Tuning a minibinder against a Leptonema illini protein

The target was a putative pterin-4-alpha-carbinolamine dehydratase from Leptonema illini, or possibly one domain of it. The site was a largely helical surface, where small and hydrophobic residues lay among several histidines, with acidic residues at either end.

Target sequence: MKALTDSEIRAALTDLHGWRYEGGRLRAEFRFSDFAQAFGFMAHCAIHAEHLDHHPDWRNVYNRVEVELYTHDADSVTSRDLHLARLMSEAAALSLVHT

Starting minibinder, 90 residues: NYLIKKLKGKKLNKKERKEVKKELRKLSTLEVDLEIALALAKKFIKEKEADPKASKERLERLKQMKKILIEILKIVREWKEEYREMLKNS

Predicted starting complex, target first:
């Protein structure tokens, strides 16, 4: 998988509110009302990740999910990371609508 | 579930009814998220079953995730029914 340029990544982030490009990685923090909401979000994202065979480096502390995306083979951000980031943002938006 | 154990069979006061309603809303939101995850798992399983080149190992992992989601949903729905009965009898 080919690494994206900084310009390509920054252009893509225009449409990905809440995501940052730092240290060669995409990073985001999602906050929910409680642990159940955070877990539901993670379960939704896990199905996408398994389907894409592309999994996030993430951690959950109660209502907070911290996410880091990159492509190991490229040691950088690729289109796979952007695709998963969009799906994760959509999953978070759906969770907030149903609360 | 602590709240169910504490309040099952009890006639609820106003504060307890508010707490039960709050927990019921949390479970309903979680249920929706899990139902979405389950629907996606079913969709992706069908796609992989129709693809003769799909990895059997990855298909089996999705099937296991689907099975786990079904079992979690059963528990969530059971807890929701307990809360609904508590509110109905109060």
């Amino acid at each position: 998988m080919k690494a994206l340029t900084d310009s390509e990544i920054r252009a893509a982030l225009t449409d990905l509110h809440g995501w940052r490009y730092e240290g060669g990685r995409l990073r985001a923090e999602f906050r929910f009302s409680d642990f159940a909401q955070a877990f539901g979000f993670m379960a939704h994202c896990a199905i996408h990740a398994e389907h894409l065979d592309h999994h996030p480096d993430w951690r959950n502390v109660y209502n907070r999910v911290e996410v880091e995306l990159y492509t190991h083979d490229a040691d950088s951000v690729t289109s796979r990371d952007l695709h998963l980031a969009r799906l994760m943002s959509e999953a978070a938006a759906l969770s907030l609508v149903h609360t | 579930n602590y709240l169910i154990k504490k309040l099952k069979g009890k006639k609820l006061n106003k504060k307890e009814r508010k707490e039960v309603k709050k927990e019921l809303r949390k479970l309903s939101t979680l249920e929706v998220d899990l139902e979405i995850a389950l629907a996606l798992a079913k969709k992706f399983i069908k796609e992989k079953e129709a693809d003769p080149k799909a990895s059997k190992e990855r298909l089996e992992r999705l099937k296991q995730m689907k099975k786990i989601l079904i079992e979690i949903l059963k528990i969530v729905r059971e807890w929701k029914e307990e809360y609904r009965e508590m509110l109905k009898n109060s």

The binder met this site with two helices. Its second helix ran from target Asp34 past Gly40 and His44 to His51, while its third covered target Ile47 and Glu50. Every structure described here, and every gain, loss or tie, was estimated by computation rather than measured. Each design was made from the best one so far, the incumbent, and all substitutions were in the binder.

Design 1. The Thr29Val variant had predicted binding on par with that of the starting design. Binder Thr29 had rested against target Gln37, His98 and Thr99 and hydrogen-bonded to the His98 backbone. Valine, similar in shape but lacking the hydroxyl, gave up that bond and the Thr99 contact at no evident cost. The starting design remained the incumbent.

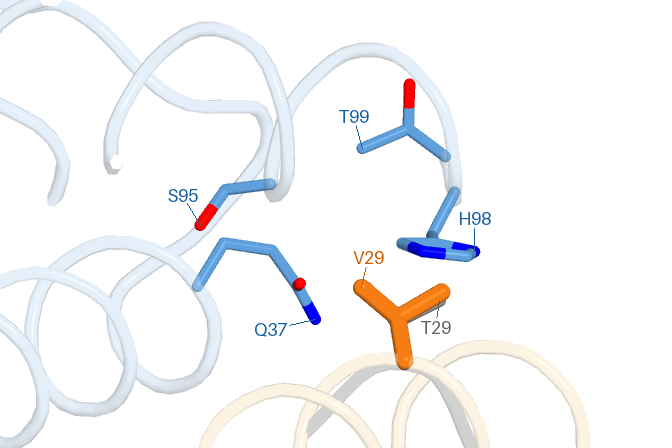
Thr29Val is shown with target Gln37, Ser95, His98 and Thr99, with the old side chain in gray, the new one in orange and the target residues in blue. Throughout, dashed lines are the polar contacts of just the one model drawn; the text goes by what most predictions agree on, which may be fewer bonds.

Design 2. Val32Met was computed to be binding-neutral. Valine had touched target His98, and the longer methionine found no additional partner, so it was not adopted.

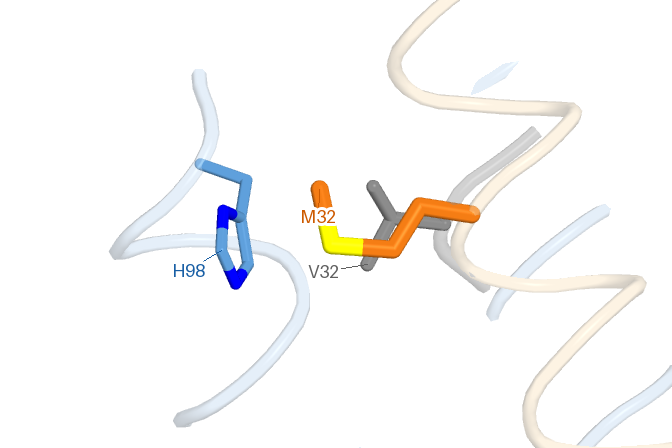
Val32Met is shown beside target His98.

Design 3. Introduced into the binder, Lys26Arg left the predicted affinity about the same. Lysine had lain against target Asp34, with a backbone hydrogen bond to Gln37. Arginine preserved the positive charge but could not be placed reliably, so its contacts were uncertain. Lysine stayed.

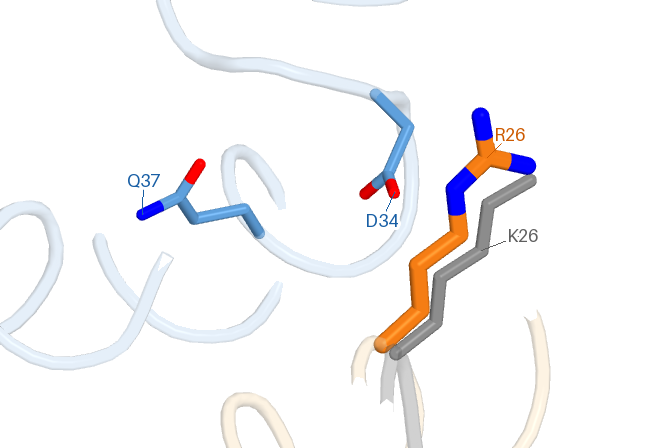
Lys26Arg is shown with target Asp34 and Gln37.

Design 4. Next came Asp33His/Ser55Asp, and the prediction was no real change in binding. Binder Asp33 had sat over target Gly40 and hydrogen-bonded to Ser95. Histidine did both, reached target Ala91 and Leu94, and touched and hydrogen-bonded to His44. Position 55, in a binder loop, had no lasting contact with either side chain. Elsewhere the binder gained contacts with target Phe39 and Glu50 but lost some with His98 and Thr99, so the changes may have cancelled. Neither substitution was kept.

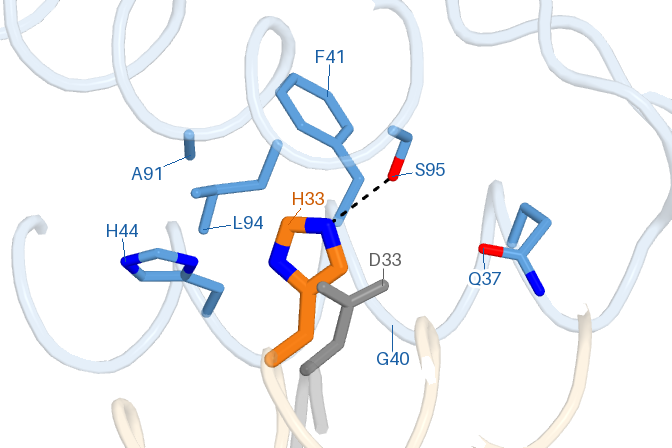
Asp33His is shown among target Gln37, Gly40, Phe41, His44, Ala91, Leu94 and Ser95.

Design 5. For the Leu62Ile variant, modelled binding was level with the incumbent's. Leucine had leaned on target Glu50, while the placement of its branched isomer was too uncertain to interpret. The incumbent stood.

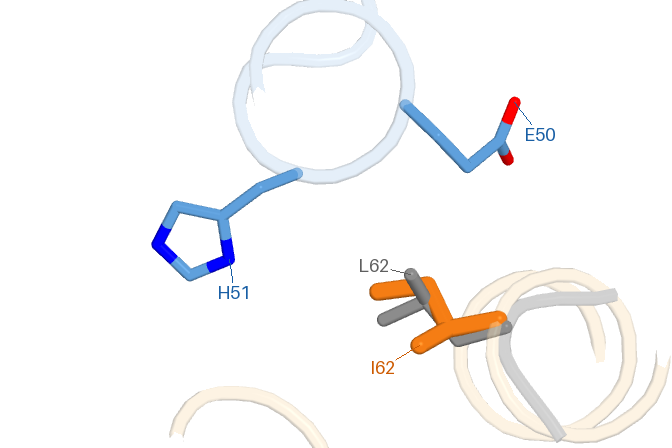
Leu62Ile is shown with target Glu50 and His51.

Design 6. Lys26Asn/Asp33His was a predicted gain for binding and became the incumbent. Where lysine had offered a backbone hydrogen bond to target Gln37, asparagine bonded to Ser33, Asp34 and Gln37. Its short amide can both donate and accept, which plausibly suited this polar edge. Binder His33 again bonded to target His44 and Ser95, now lying against Gly40, Phe41 and Leu94. Binder Ile72 picked up target Phe39, though contacts with His98 and Thr99 were again lost and binder Glu23 came near the like-charged target Asp34. Comparison with design 4 pointed toward the asparagine, alone or together with the histidine, but neither was tested singly.

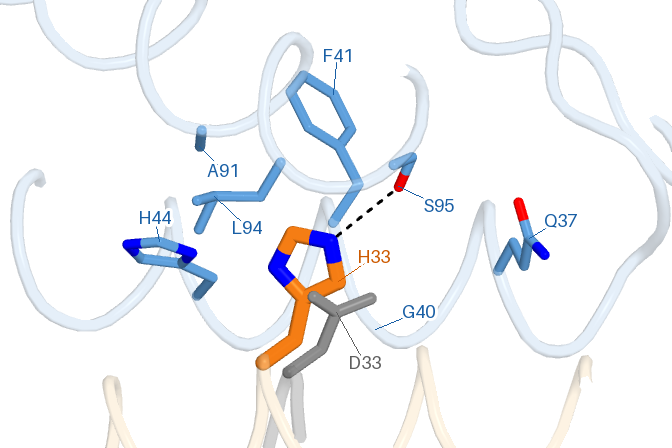
Asp33His is shown with target Gln37, Gly40, Phe41, His44, Ala91, Leu94 and Ser95.

Design 7. Placed in this incumbent, Arg58Tyr compromised the predicted affinity. Binder Arg58 had by now formed a salt bridge with target Asp53, whereas tyrosine lay against Glu50 and His51. Ring packing was probably a poor exchange for a polar interaction at this acidic end of the site, and arginine stayed.

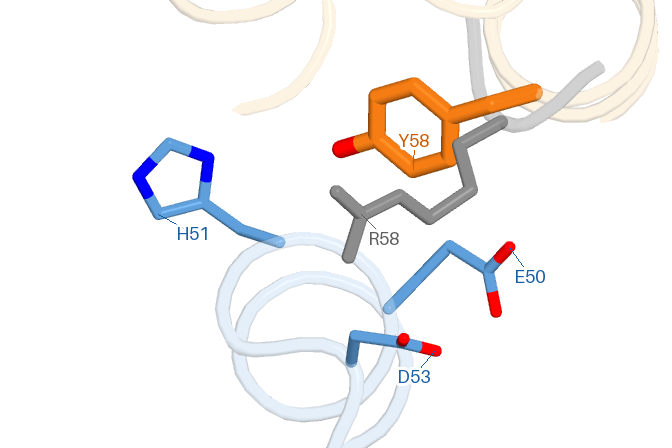
Arg58Tyr is shown with target Glu50, His51 and Asp53.

Design 8. With Leu40Pro/Phe44Leu, the computed verdict was greatly reduced binding. Binder Leu40 had covered target His48, and Phe44 had covered target Ile47 and His51, but neither replacement took a well-defined position. Proline lacks the backbone hydrogen that a helix needs, and leucine offers less surface than phenylalanine. Either could have contributed, and both were discarded.

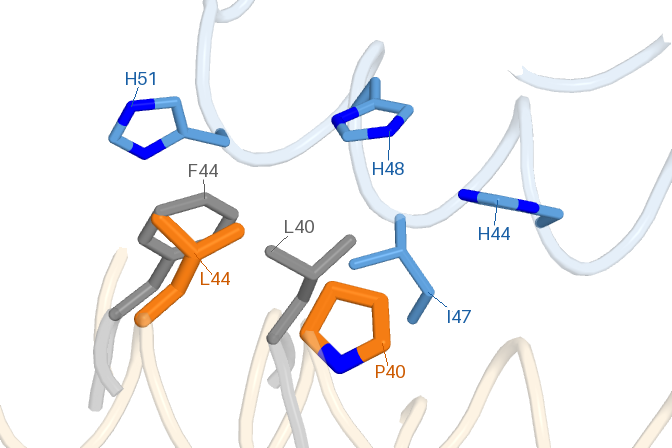
Leu40Pro/Phe44Leu is shown with target His44, Ile47, His48 and His51.

Design 9. The Thr29Val/Arg58Gln variant was predicted to bind more strongly than the incumbent, and replaced it. Valine retained threonine's contacts with target Gln37 and Ser95, though not His98. Glutamine traded the Asp53 salt bridge for hydrogen bonds to the backbone of target Glu50 and His51, and binder Leu62 settled back against Glu50. Since Thr29Val had been neutral earlier, those backbone bonds were the likelier explanation, although that earlier test was in a different background.

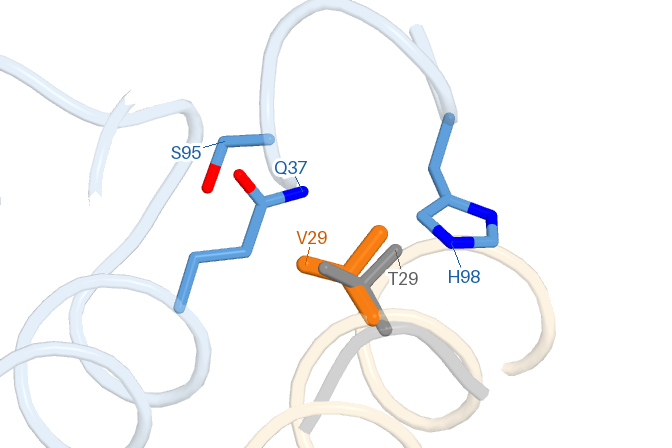
Thr29Val is shown with target Gln37, Ser95 and His98.

Design 10. His33Lys/Leu40Met was a large loss for modelled binding. Binder His33 had nestled among target Gly40, Phe41, His44 and Leu94, hydrogen-bonding to His44, while Leu40 had met target His48. Neither new side chain could be located with confidence. A flexible, charged lysine seemed a poor substitute for a ring in that partly hydrophobic spot, but the methionine's share was unknown. The pair was dropped.

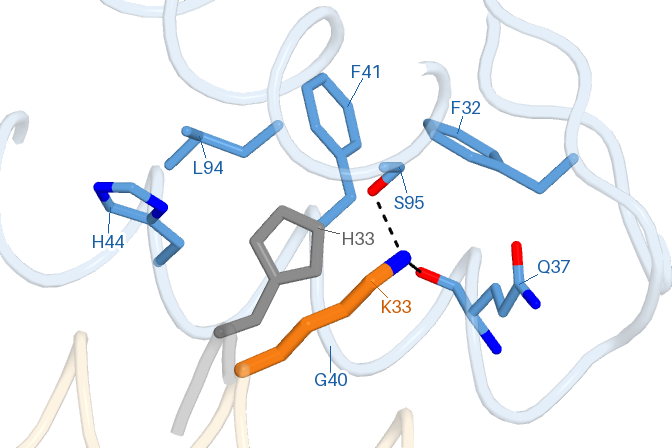
His33Lys is shown among target Phe32, Gln37, Gly40, Phe41, His44, Leu94 and Ser95.

Design 11. Introduced into the current binder, Val32Met improved the predicted affinity and was carried forward. Valine, back in contact with target His98, had no other partner, whereas methionine spanned His98 and the hydrophobic Leu94. Binder His33 meanwhile shifted from target Leu94 to Ala91. In design 2 the same substitution had missed Leu94 and been neutral, so its value apparently depended on the substitutions made since.

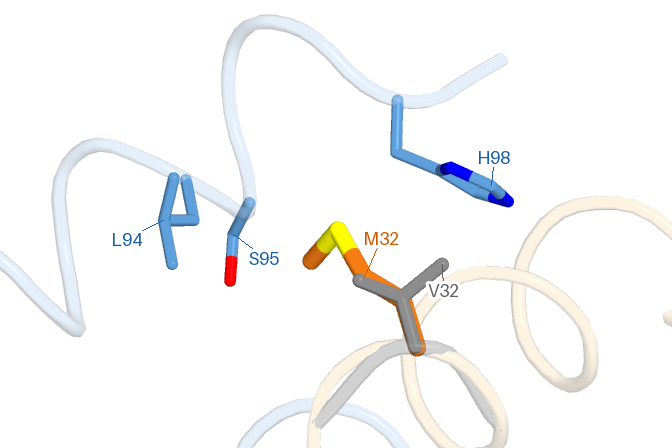
Val32Met is shown with target Leu94, Ser95 and His98.

Design 12. Then came Ser28His/Ala41Ile, for which the prediction was sharply reduced binding. Serine had only grazed target His98, and histidine held no consistent contact. At binder position 41, both alanine and isoleucine touched target Ile47. The contacts did not explain so large a drop. Crowding by the bulkier isoleucine was one possibility, but it was not tested alone. Neither substitution was retained.

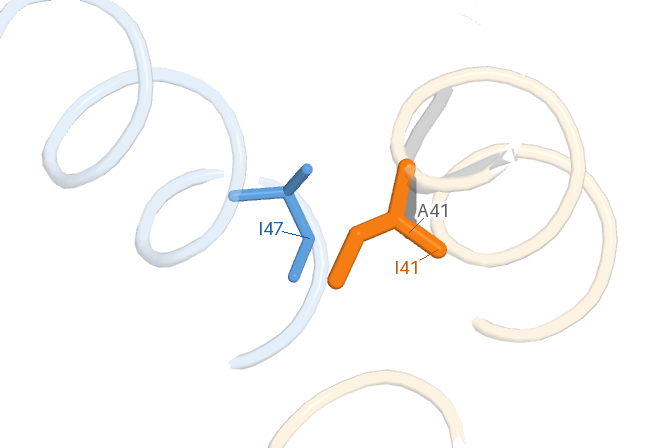
Ala41Ile is shown beside target Ile47.

Design 13. The Leu30Met variant had stronger computed binding than the incumbent and took its place. Leucine had reached only target Ala36, while methionine kept that contact and extended to Phe39. Its longer, unbranched chain and polarizable sulfur go well with aromatic rings, which probably accounted for the gain.

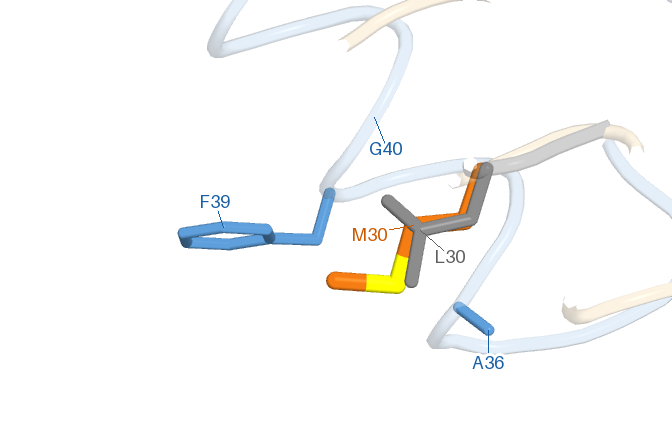
Leu30Met is shown with target Ala36, Phe39 and Gly40.

Design 14. Leu34Ala was a heavy loss for predicted binding and was rejected. Binder Leu34 had merely brushed target Ala43, and alanine made no stable contact, so the interface offered little explanation. The leucine may instead have supported the packing of the binder's own helices.

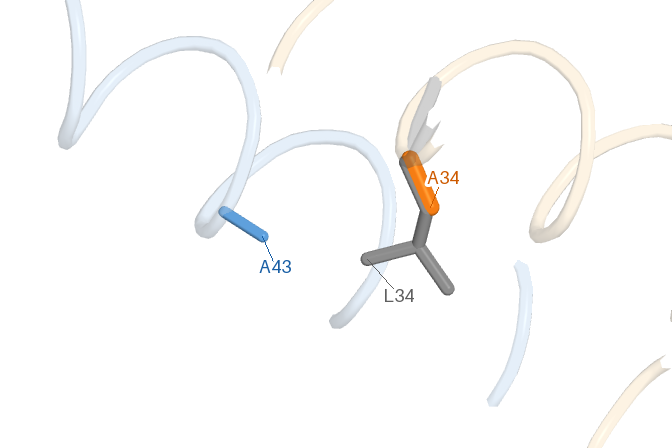
Leu34Ala is shown beside target Ala43.

Design 15. Built into the binder, Asn1His/Arg25His conserved the expected affinity. Position 1 had no persistent target contact before or after. Arg25 had none either, and its replacement just skimmed target Gln37 and His98. These changes were presumably too peripheral to matter, and the incumbent stayed.

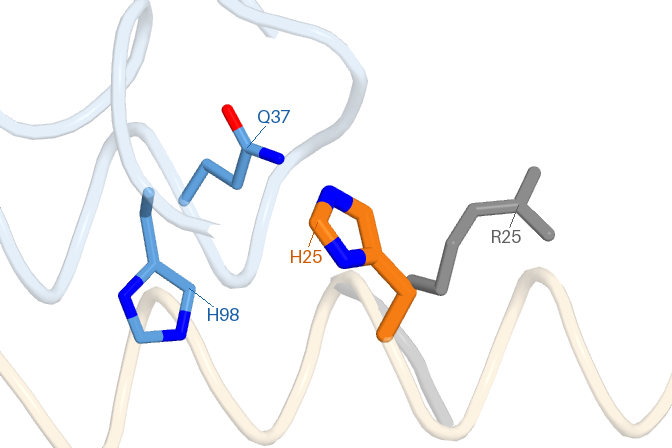
Arg25His is shown with target Gln37 and His98.

Design 16. For Phe44Trp/Leu62Phe, the prediction was reduced binding. Tryptophan kept the contacts with target Ile47 and His51, and binder Phe62 added His51 to leucine's contact with Glu50. However, binder Gln58 lost its bond to the His51 backbone, and target Ile47 now met binder Leu40 instead of Ala41. The larger rings may have disturbed a close fit, and the pair was set aside.

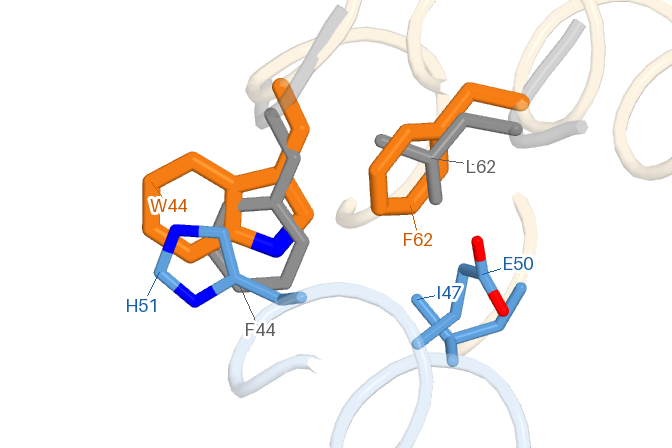
Phe44Trp/Leu62Phe is shown with target Ile47, Glu50 and His51.

Design 17. The variant with Arg25His alone had predicted binding on par with the incumbent's. Unlike arginine, histidine rested against target His98 and Thr99. Contact with this possibly mobile end of the target chain seemed to be worth little, and the substitution was not taken up.

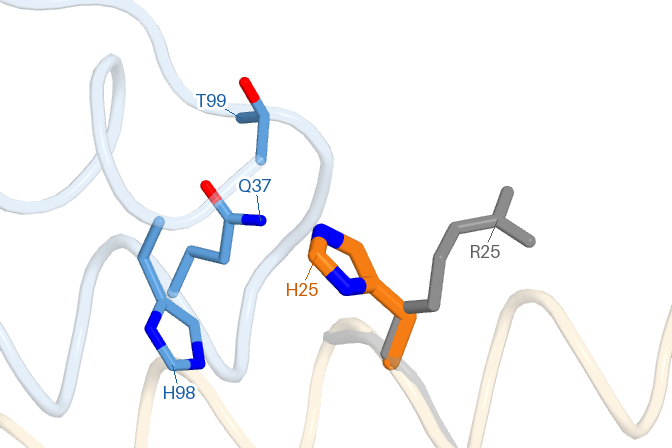
Arg25His is shown with target Gln37, His98 and Thr99.

Design 18. Met65Val was a loss for computed binding. Methionine had stretched across target Ala46, Ile47 and Glu50, whereas valine reached only Ile47, and binder Ala41 lost its own contact with that residue. Valine was probably too short to fill the space, and it is also less suited to a helix. Methionine stayed.

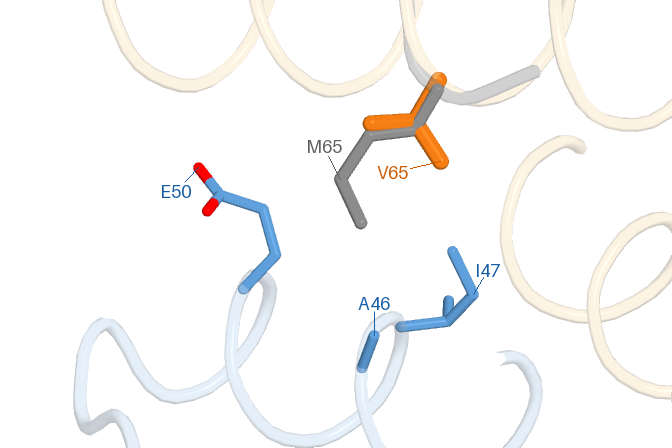
Met65Val is shown with target Ala46, Ile47 and Glu50.

The best overall was design 13, which carried Lys26Asn/Thr29Val/Leu30Met/Val32Met/Asp33His/Arg58Gln. Its predicted binding was far better than that of the starting design, and its interface was modelled with confidence.

Final sequence: NYLIKKLKGKKLNKKERKEVKKELRNLSVMEMHLEIALALAKKFIKEKEADPKASKEQLERLKQMKKILIEILKIVREWKEEYREMLKNS

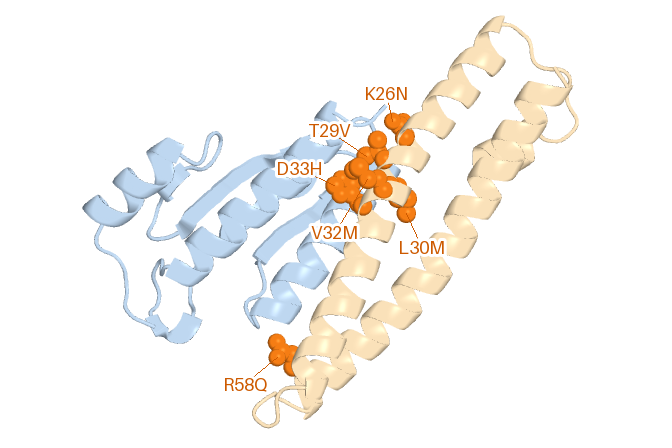
The whole final complex is shown with the target in pale blue, the binder in pale orange and the side chains that differ from the start as orange spheres.

What, then, did this target want from a binder? At the two ends of the site, the predictions favored designs with neutral amides: binder Asn26 bonding to target Ser33, Asp34 and Gln37, and binder Gln58 bonding to the backbone of target Glu50 and His51. Between them they favored a histidine at binder position 33, lying over target Gly40 and bonding to His44 and Ser95. Each of these arrived with a second substitution, so their separate contributions remained uncertain.

The clearest single preferences were for long, flexible hydrophobic side chains. Binder Met30 reached target Phe39, Met32 reached target Leu94 once its surroundings had changed, and Met65 covered target Ala46, Ile47 and Glu50. Valine served at binder position 29, and the predictions favored keeping binder Leu40, Ala41 and Phe44 around target Ile47, His48 and His51, along with binder Leu34 despite its slight contact.

They argued against shortening binder residue 34 or 65 and against tyrosine at 58. On the weaker evidence of paired substitutions, they also disfavored proline within the second helix, lysine at 33, and added bulk at 41, 44 and 62.